User: What is the target, and where does the binder sit on it?

Target sequence: MQVLLVRHGEAVDMRSAPTDHDRWLTDAGRQTVTRVGKALTSLGLQYSCIYTSPLVRAVQTAEIVAATQSSFRGPLEVHAALSSETGSTAQAVEPLEHAGDDDLVVMVTHMPKVGVLASHLCQLSTFPSFRTSSACLLSIEDGKGRLQWMLDPDALQLKRP

Starting binder sequence: MRFKKSHREKIEYKGEEYSIFFFEDNGKPKIEVTSIKGFVLKFDGDKFKNKEELLKEIKKELD

Predicted complex (target, then binder):
């Protein structure tokens, strides 16, 4: 199976929203996520399902990622353990226990959690930092993840290990 | 309001599309409503007996 880990797009400053939970994507953030989503689809990715943090900026990112793949028909769901402030690593990766061998599971979340999840899945002590709107593709074989590439959100170029 | 698993429903109201997310957070039912423009409503799922009550409240807030 494969996992696509996505950090949400650029969001408004804390001062602009009632709470951190409510911080929404900036116009620039929406445009970058749109370009990233189109690039991901052009690489031939076929999403099976999409999970997102409940925070507004993550939900908006997930909806754009889904919309930029017009062929996507799978579920898009909120998974509370992908939140920036709650949920263990074990709870966050729980949906992967039910994924099939040919599935591509998308997870939209936050720094530092997105990096912690990547490190956990790959069984590494460190993992490259995620920029907003960046994504990485992991392959999972025999319970161990392997980084295939990271997508730069501005250049739309793959960085391979 | 009871649901067996997390899911998303879409509605259209006054020319805009909204997503209604149903999920659990620490065993408590939650409902989050979003649009492509970033509008958000949040509810405790226990506030509503059924979807009709939920939709009525959503539409009230959008008015």
């Amino acid at each position: 199976m494969q996992v696509l880990l996505v950090r949400h797009g650029e969001a408004v400053d804390m001062r602009s929203a009632p709470t951190d939970h409510d911080r929404w994507l900036t116009d620039a953030g929406r445009q970058t996520v749109t370009r990233v989503g189109k690039a991901l689809t052009s690489l031939g990715l076929q999403y099976s399902c999409i999970y997102t943090s409940p925070l507004v900026r993550a939900v908006q990112t997930a909806e754009i990622v889904a919309a930029t793949q017009s062929s996507f028909r799978g579920p898009l769901e909120v998974h509370a353990a992908l939140s920036s402030e709650t949920g263990s690593t074990a709870q966050a990766v729980e949906p992967l226990e039910h994924a099939g061998d040919d599935d591509l599971v998308v997870m939209v979340t936050h720094m530092p959690k997105v990096g912690v999840l990547a490190s956990h899945l790959c069984q590494l002590s460190t993992f490259p930092s995620f920029r907003t709107s960046s994504a990485c593709l992991l392959s999972i074989e025999d319970g161990k993840g392997r980084l295939q590439w990271m997508l730069d959100p501005d250049a739309l170029q793959l960085k391979r290990p | 309001m009871r649901f067996k698993k997390s899911h998303r429903e879409k509605i259209e109201y006054k020319g805009e599309e909204y997503s209604i997310f149903f999920f659990e957070d620490n065993g408590k039912p939650k409902i989050e409503v979003t649009s492509i423009k970033g509008f958000v409503l949040k509810f405790d799922g226990d506030k509503f007996k059924n979807k009709e009550e939920l939709l009525k409240e959503i539409k009230k807030e959008l008015d």

Advisor: The target is the phosphohistidine phosphatase SixA from Myxococcota. Its site combines nonpolar residues (Pro54, Val56, Val59, Ile64, Leu76, Val78, Ala80) with polar ones (His21, Asp22, Arg30, Gln60, Glu63, Glu77). The 63-residue minibinder meets it mainly through a four-stranded sheet. All structures and binding changes here are computed predictions, not measurements.

User: Rate Glu24Arg as a modification to the binder.

Advisor: Harmful, most likely. Glu24, on the binder's second strand, only grazes the target's Ala80, yet with arginine the binder cannot be placed with confidence. So faint a contact does not explain the loss.

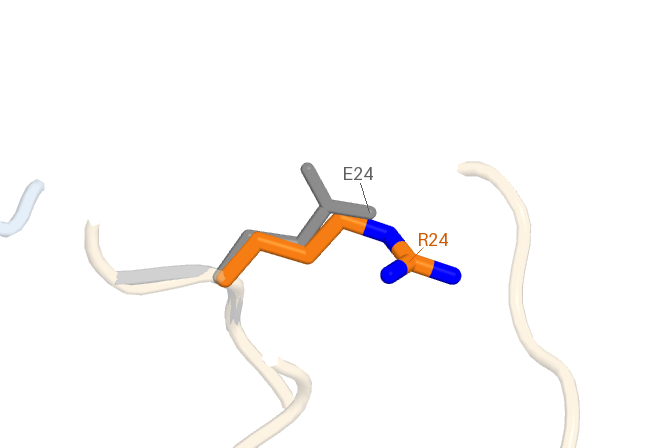
Glu24Arg laid onto the earlier design's pose, with the old side chain gray and the new one orange; target residues, blue in close-ups, are too distant to appear. Here and below, any dashes link polar atoms that lie close in one sampled model; some don't hold up in repeat predictions, and the text doesn't count them.

User: How does Val40Phe affect recognition of the target?

Advisor: Predicted recognition improves greatly. Val40, on the fourth strand, rests against the target's Val56, while phenylalanine reaches both Val56 and Val59. The larger ring probably buries more of this nonpolar patch. Although binder Ser6 loses its packing against the target's Glu77, this mutant becomes the working design.

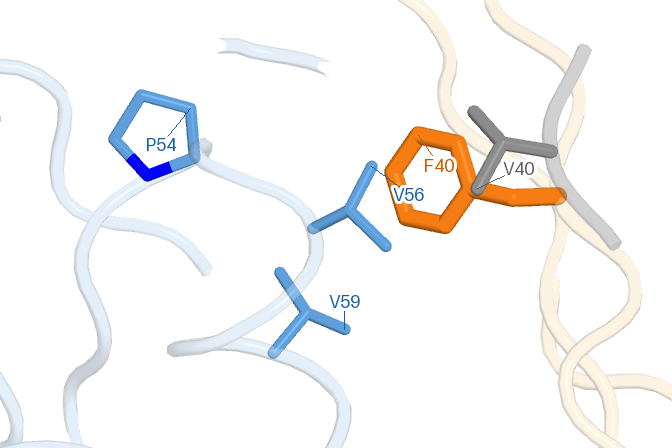
Val40Phe with target Pro54, Val56 and Val59.

User: True or false: Ile36Glu would boost affinity.

Advisor: False; predicted affinity drops sharply. Ile36, in a binder loop, makes a backbone hydrogen bond to the target's Arg30. Glutamate might seem a natural partner for arginine, but the mutant has no reliable bound arrangement. The loop may need a nonpolar side chain to sit properly.

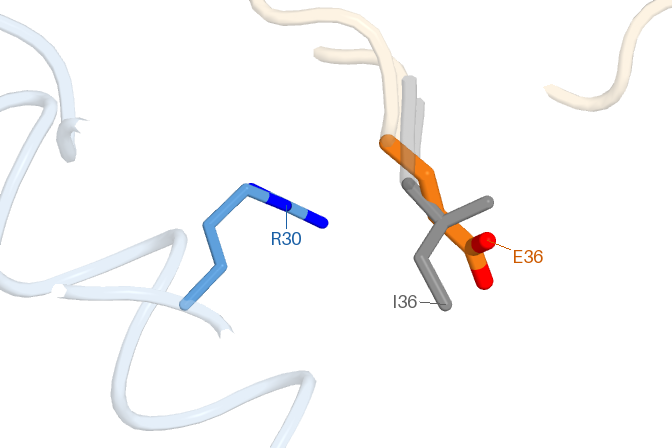
Ile36Glu with target Arg30.

User: Does Phe40Tyr reduce affinity?

Advisor: Yes, it is predicted to. Tyrosine keeps the contact with the target's Val56 and hydrogen-bonds to His21, but gives up Val59, and binder Lys42 stops packing against His21. The new polar bond apparently does not repay the lost packing.

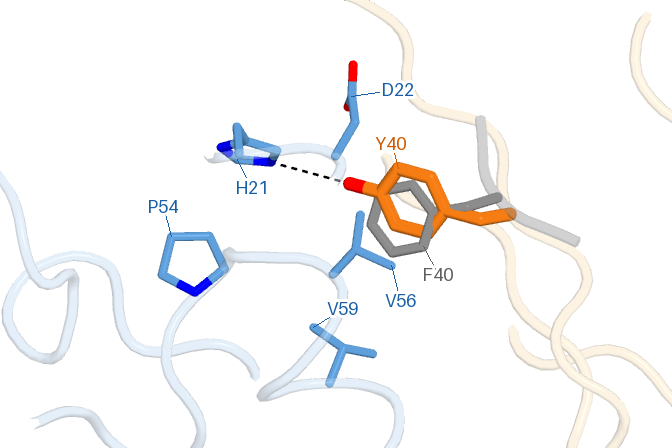
Phe40Tyr with target His21, Val56 and Val59.

User: Summarise the binding consequence of Thr34Ser with Lys51Tyr.

Advisor: Enhanced binding is predicted. On the third strand, Thr34 by now hydrogen-bonds to the target's Glu63, and serine does the same. Position 51, in the binder's helix, has no lasting target contact before or after. The contacts do not explain the gain, and neither mutation can be credited alone. Both join the working design.

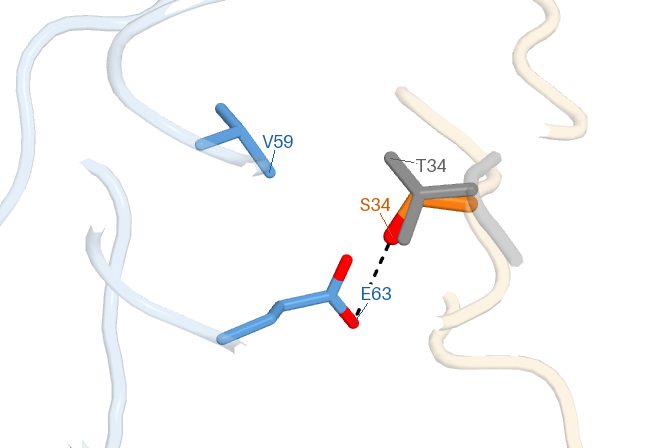
Thr34Ser with target Val59 and Glu63.

User: Does Phe23Ile make the association less stable?

Advisor: Yes, the modelled association becomes much less stable. Phe23, on the second strand, lies against the target's Pro54 and Val78, and with isoleucine no convincing complex emerges. Isoleucine is also nonpolar, so the ring's reach and flat shape probably matter.

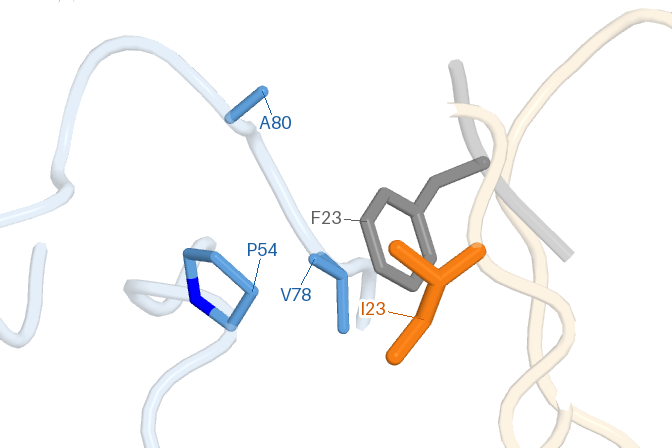
Phe23Ile with target Pro54, Val78 and Ala80.

User: How would you rate Phe21Gln together with Phe40Val?

Advisor: Very harmful, most likely. Phe21, on the second strand, contacts the target's Val59, Glu63, Leu76 and Val78, while Phe40 covers Val56 and Val59. Without these rings, the binder's placement is uncertain. Returning to valine undoes an earlier gain, and polar glutamine probably suits the patch poorly, though its own effect is not isolated.

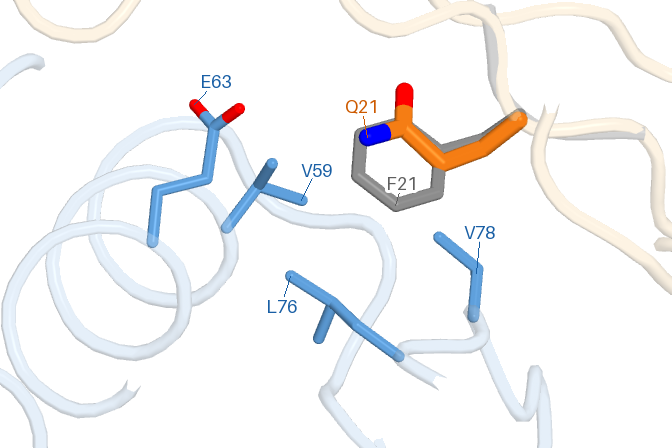
Phe21Gln laid onto the earlier design's pose, with target Val59, Glu63, Leu76 and Val78.

User: What does Ser19Arg do to recognition?

Advisor: Recognition is expected to suffer badly. Ser19, on the second strand, hydrogen-bonds to the target's Glu63. Arginine offers a complementary charge, yet the mutant finds no dependable pose, perhaps because the long side chain does not fit where serine does.

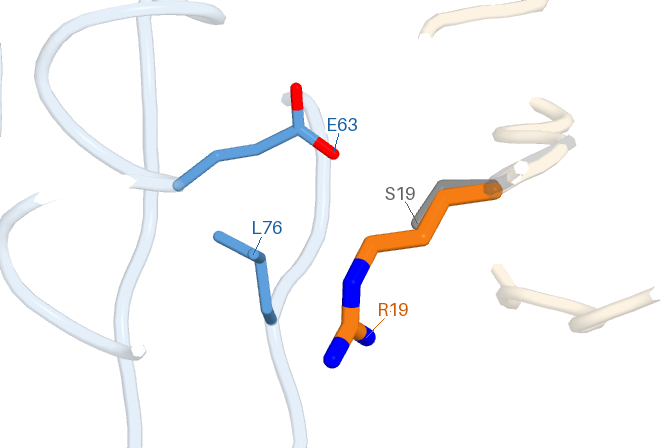
Ser19Arg laid onto the earlier design's pose, with target Glu63 and Leu76.

User: True or false: Ser6Tyr with Ser35His would raise affinity.

Advisor: False; computed affinity falls steeply. Ser6, in a binder loop, skims the target's Glu77 and Val78, and Ser35, on the third strand, skims Glu63. The larger replacements touch the same residues just as lightly, so the contacts reveal neither the cause nor which mutation is responsible.

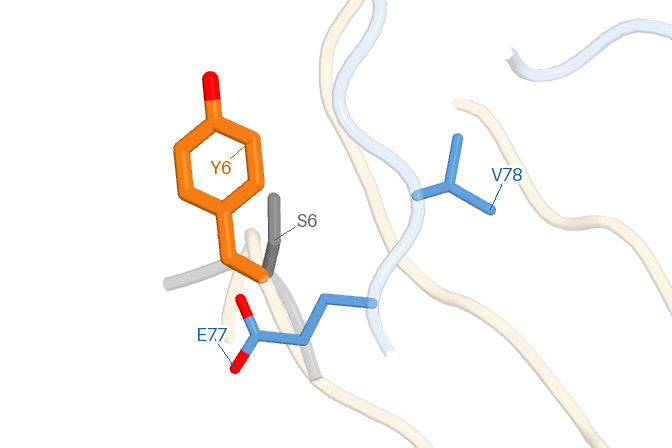
Ser6Tyr with target Glu77 and Val78.

User: Does Phe23Met with Glu32Asp lower affinity?

Advisor: Yes, predicted affinity is far lower. Methionine keeps the target's Val78 but loses Pro54. Glu32, on the third strand, hydrogen-bonds to the target's His21 and leans on Pro54, whereas the shorter aspartate holds neither.

Elsewhere, binder Phe21, Asp25 and Lys42 lose their packing against Val78, Ala80 and His21 respectively. Binder Ser6 gains a hydrogen bond to Val78's backbone and Phe40 reaches the target's Gln60, but these apparently do not compensate.

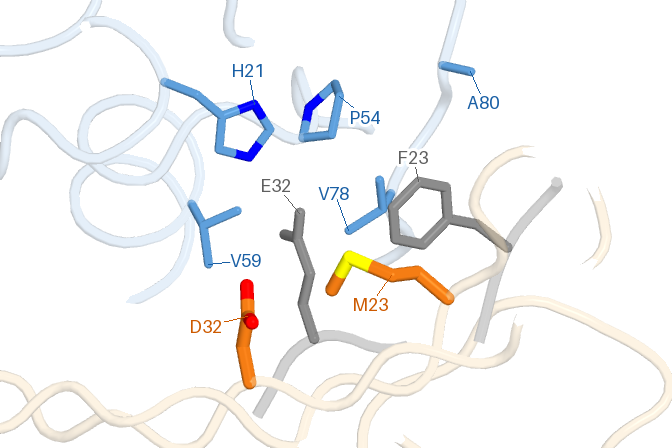
Phe23Met and Glu32Asp with target His21, Pro54, Val78 and Ala80.

User: Sum up what Ser6Pro means for binding.

Advisor: Greatly reduced binding, by prediction. Proline brushes the target's Glu77 and Val78 much as serine does, so the contacts give no reason. Its ring restricts the backbone and removes an amide hydrogen, which might disturb the loop.

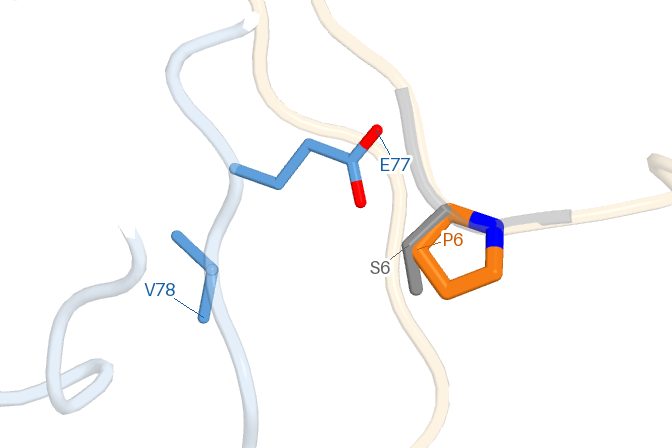
Ser6Pro with target Glu77 and Val78.

User: Does His7Gln destabilise the association?

Advisor: Yes, the computed association is far less stable. His7, on the first strand, lightly touches the target's Glu77, and glutamine makes no persistent contact. Binder Arg8 regains a salt bridge to the target's Glu63 that it has in the starting design. These changes leave so large a loss unexplained.

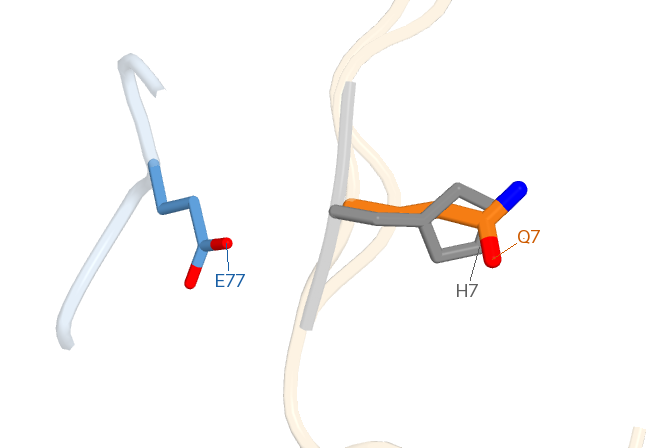
His7Gln with target Glu77.

User: Rate Glu32Lys as a change to binding.

Advisor: Strongly harmful, according to the prediction. Lysine keeps the hydrogen bond to the target's His21 and the packing against Pro54, and adds a bond to Pro54's backbone. However, binder Lys42 loses its packing against His21. Another positive charge near Lys42 may be unfavorable, despite the added hydrogen bond.

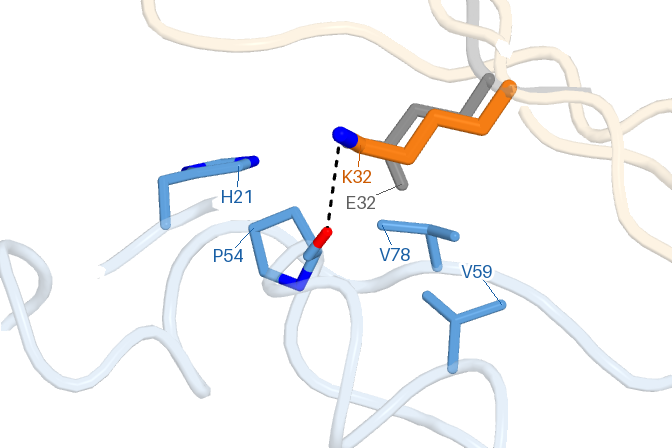
Glu32Lys with target His21, Pro54, Val59 and Val78.

User: I wonder how Ser6Val affects recognition.

Advisor: Predicted recognition suffers. Valine settles against the target's Glu77, where serine only grazes Glu77 and Val78. A nonpolar group probably gains little beside a charged residue, and the loop may prefer a small, polar side chain.

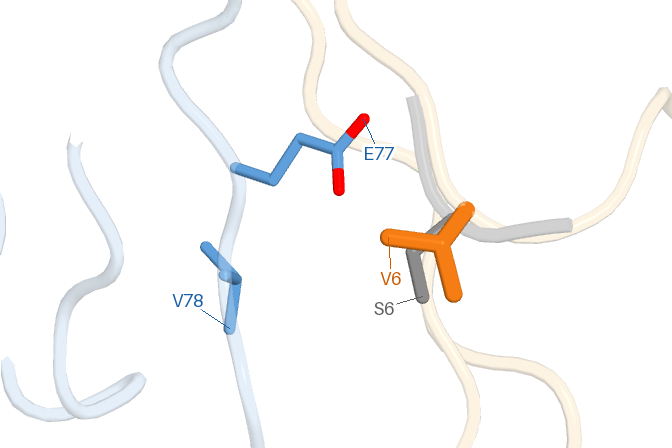
Ser6Val with target Glu77 and Val78.

User: True or false: Glu32Tyr would boost affinity.

Advisor: True, predicted affinity goes up. Tyrosine gives up the hydrogen bond to the target's His21, but bonds to Pro54's backbone and packs against both Pro54 and Val59. Binder Lys42 switches from packing against His21 to hydrogen-bonding with it. Lysine at position 32 also makes that backbone bond, so the benefit more plausibly comes from an uncharged ring that reaches Val59. The working design takes on Tyr32.

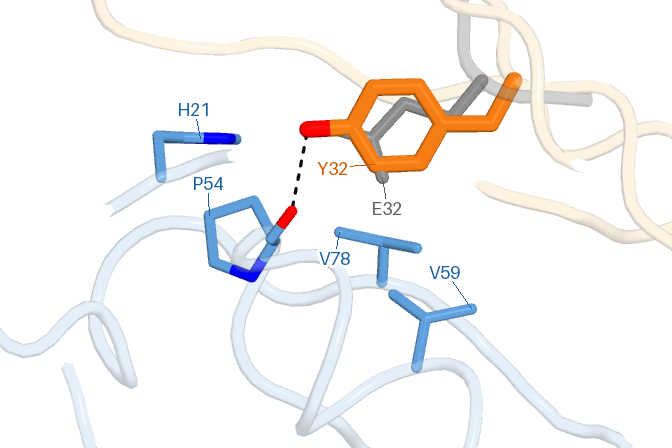
Glu32Tyr with target His21, Pro54, Val59 and Val78.

User: Does Ser19Glu reduce affinity?

Advisor: Yes, it greatly reduces modelled affinity. Serine's hydrogen bond to the target's Glu63 gives way to two negative charges close together, which probably repel. Since arginine also fares badly, this position seems to favor a small, neutral hydrogen-bond donor.

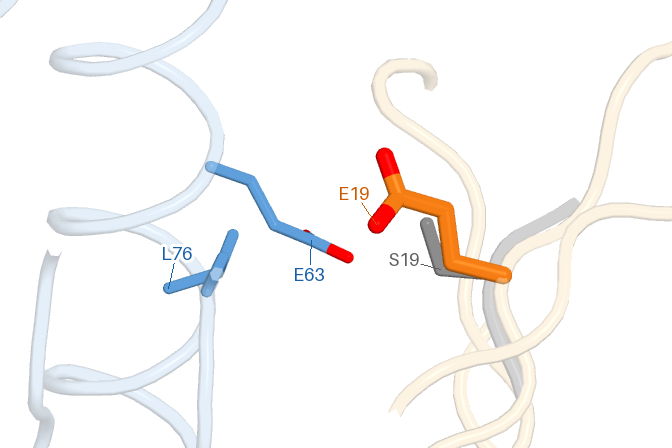
Ser19Glu with target Glu63 and Leu76.

User: Summarise the effect of Arg8Val with Phe40Leu.

Advisor: Much weaker binding is predicted. Arg8, on the first strand, lies against the target's Leu76, which valine hardly reaches. Leu40 still contacts the target's Val56 and Val59. Binder Gly38 gains a backbone hydrogen bond to Gln60, but binder Ser19 loses its bond to Glu63. The losses around Leu76 and Glu63 may matter, though the mutations' effects cannot be separated.

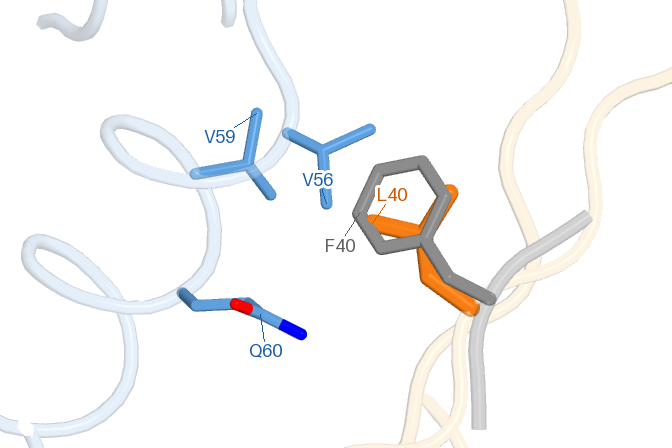
Phe40Leu with target Val56, Val59 and Gln60.

User: Does Phe23Ile with Lys42Tyr make the association less stable?

Advisor: Yes, it is expected to be less stable. Isoleucine keeps the target's Val78 but loses Pro54. Lys42, on the fourth strand, hydrogen-bonds to the target's His21 and forms a salt bridge with Asp22. Tyrosine packs against both and hydrogen-bonds to Asp22, without the charge pairing.

Binder Tyr32 gains a bond to His21 and Phe40 meets the target's Gln60, while binder Asp25 leaves Ala80. Phe23Ile alone is very damaging in an earlier working design, but the different background prevents a clean reading of Lys42Tyr.

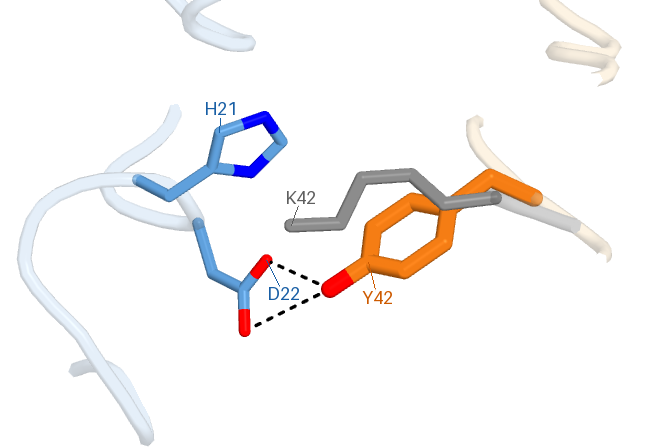
Lys42Tyr with target His21 and Asp22.

User: Rate Glu24Pro together with Lys42Leu.

Advisor: Harmful, most likely. Proline loses the faint contact with the target's Ala80, and neighboring binder Asp25 loses its packing there. Leucine only brushes the target's His21, Asp22 and Val56, without lysine's hydrogen bond or salt bridge.

Binder Ser6 and Tyr32 gain hydrogen bonds to Val78's backbone and His21 respectively, and Phe40 touches the target's Gln60. The cost could come from the lost charge pair, proline's disruption of a strand, or both.

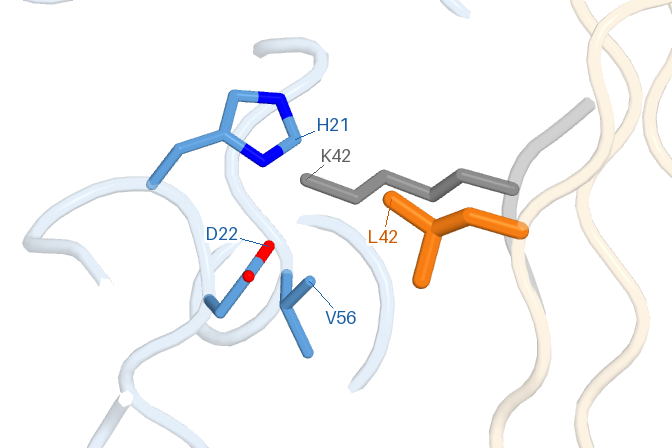
Lys42Leu with target His21, Asp22 and Val56.

User: Which design comes out best overall?

Advisor: The working design carrying Glu32Tyr, Thr34Ser, Val40Phe and Lys51Tyr. It is predicted to bind far better than the start, and its interface is modelled with confidence.

Final sequence: MRFKKSHREKIEYKGEEYSIFFFEDNGKPKIYVSSIKGFFLKFDGDKFKNYEELLKEIKKELD

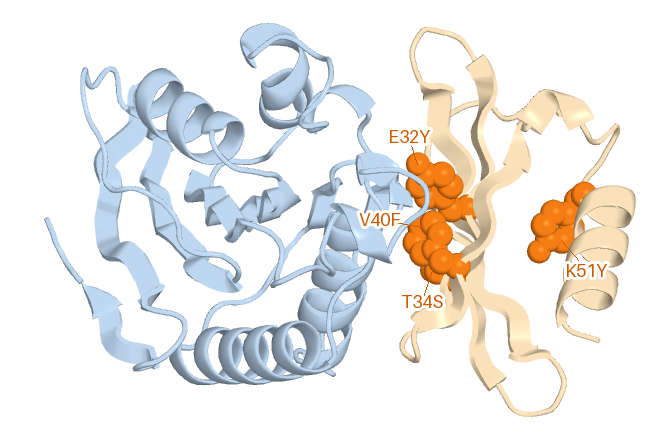
The final complex, with the target pale blue, the binder pale orange and the side chains that differ from the start as orange spheres.

User: What does this target want from a binder?

Advisor: The predictions favor a sheet that lays aromatic rings over the target's nonpolar patch. Binder Phe21 covers Val59, Leu76 and Val78, Phe23 spans Pro54 and Val78, and Phe40 covers Val56 and Val59. Binder Tyr32 adds packing against Pro54 and Val59, with a hydrogen bond to Pro54's backbone.

Around those rings, they favor small hydroxyl side chains at binder positions 19 and 34 for the target's Glu63, and lysine at 42 for its His21 and Asp22. They also favor keeping binder Ile36, which meets Arg30, Glu63 and Ile64, and the long Arg8 against Leu76. The evidence for positions 8, 21, 34 and 42 comes only from paired mutations.

The predictions argue against replacing the rings with aliphatic side chains, adding a hydroxyl to Phe40, or placing charges at 19, 32 or 36, even when an opposite charge lies nearby on the target. They also favor leaving binder Ser6, His7 and Glu24 alone, since a residue that touches the target lightly is not necessarily free to change.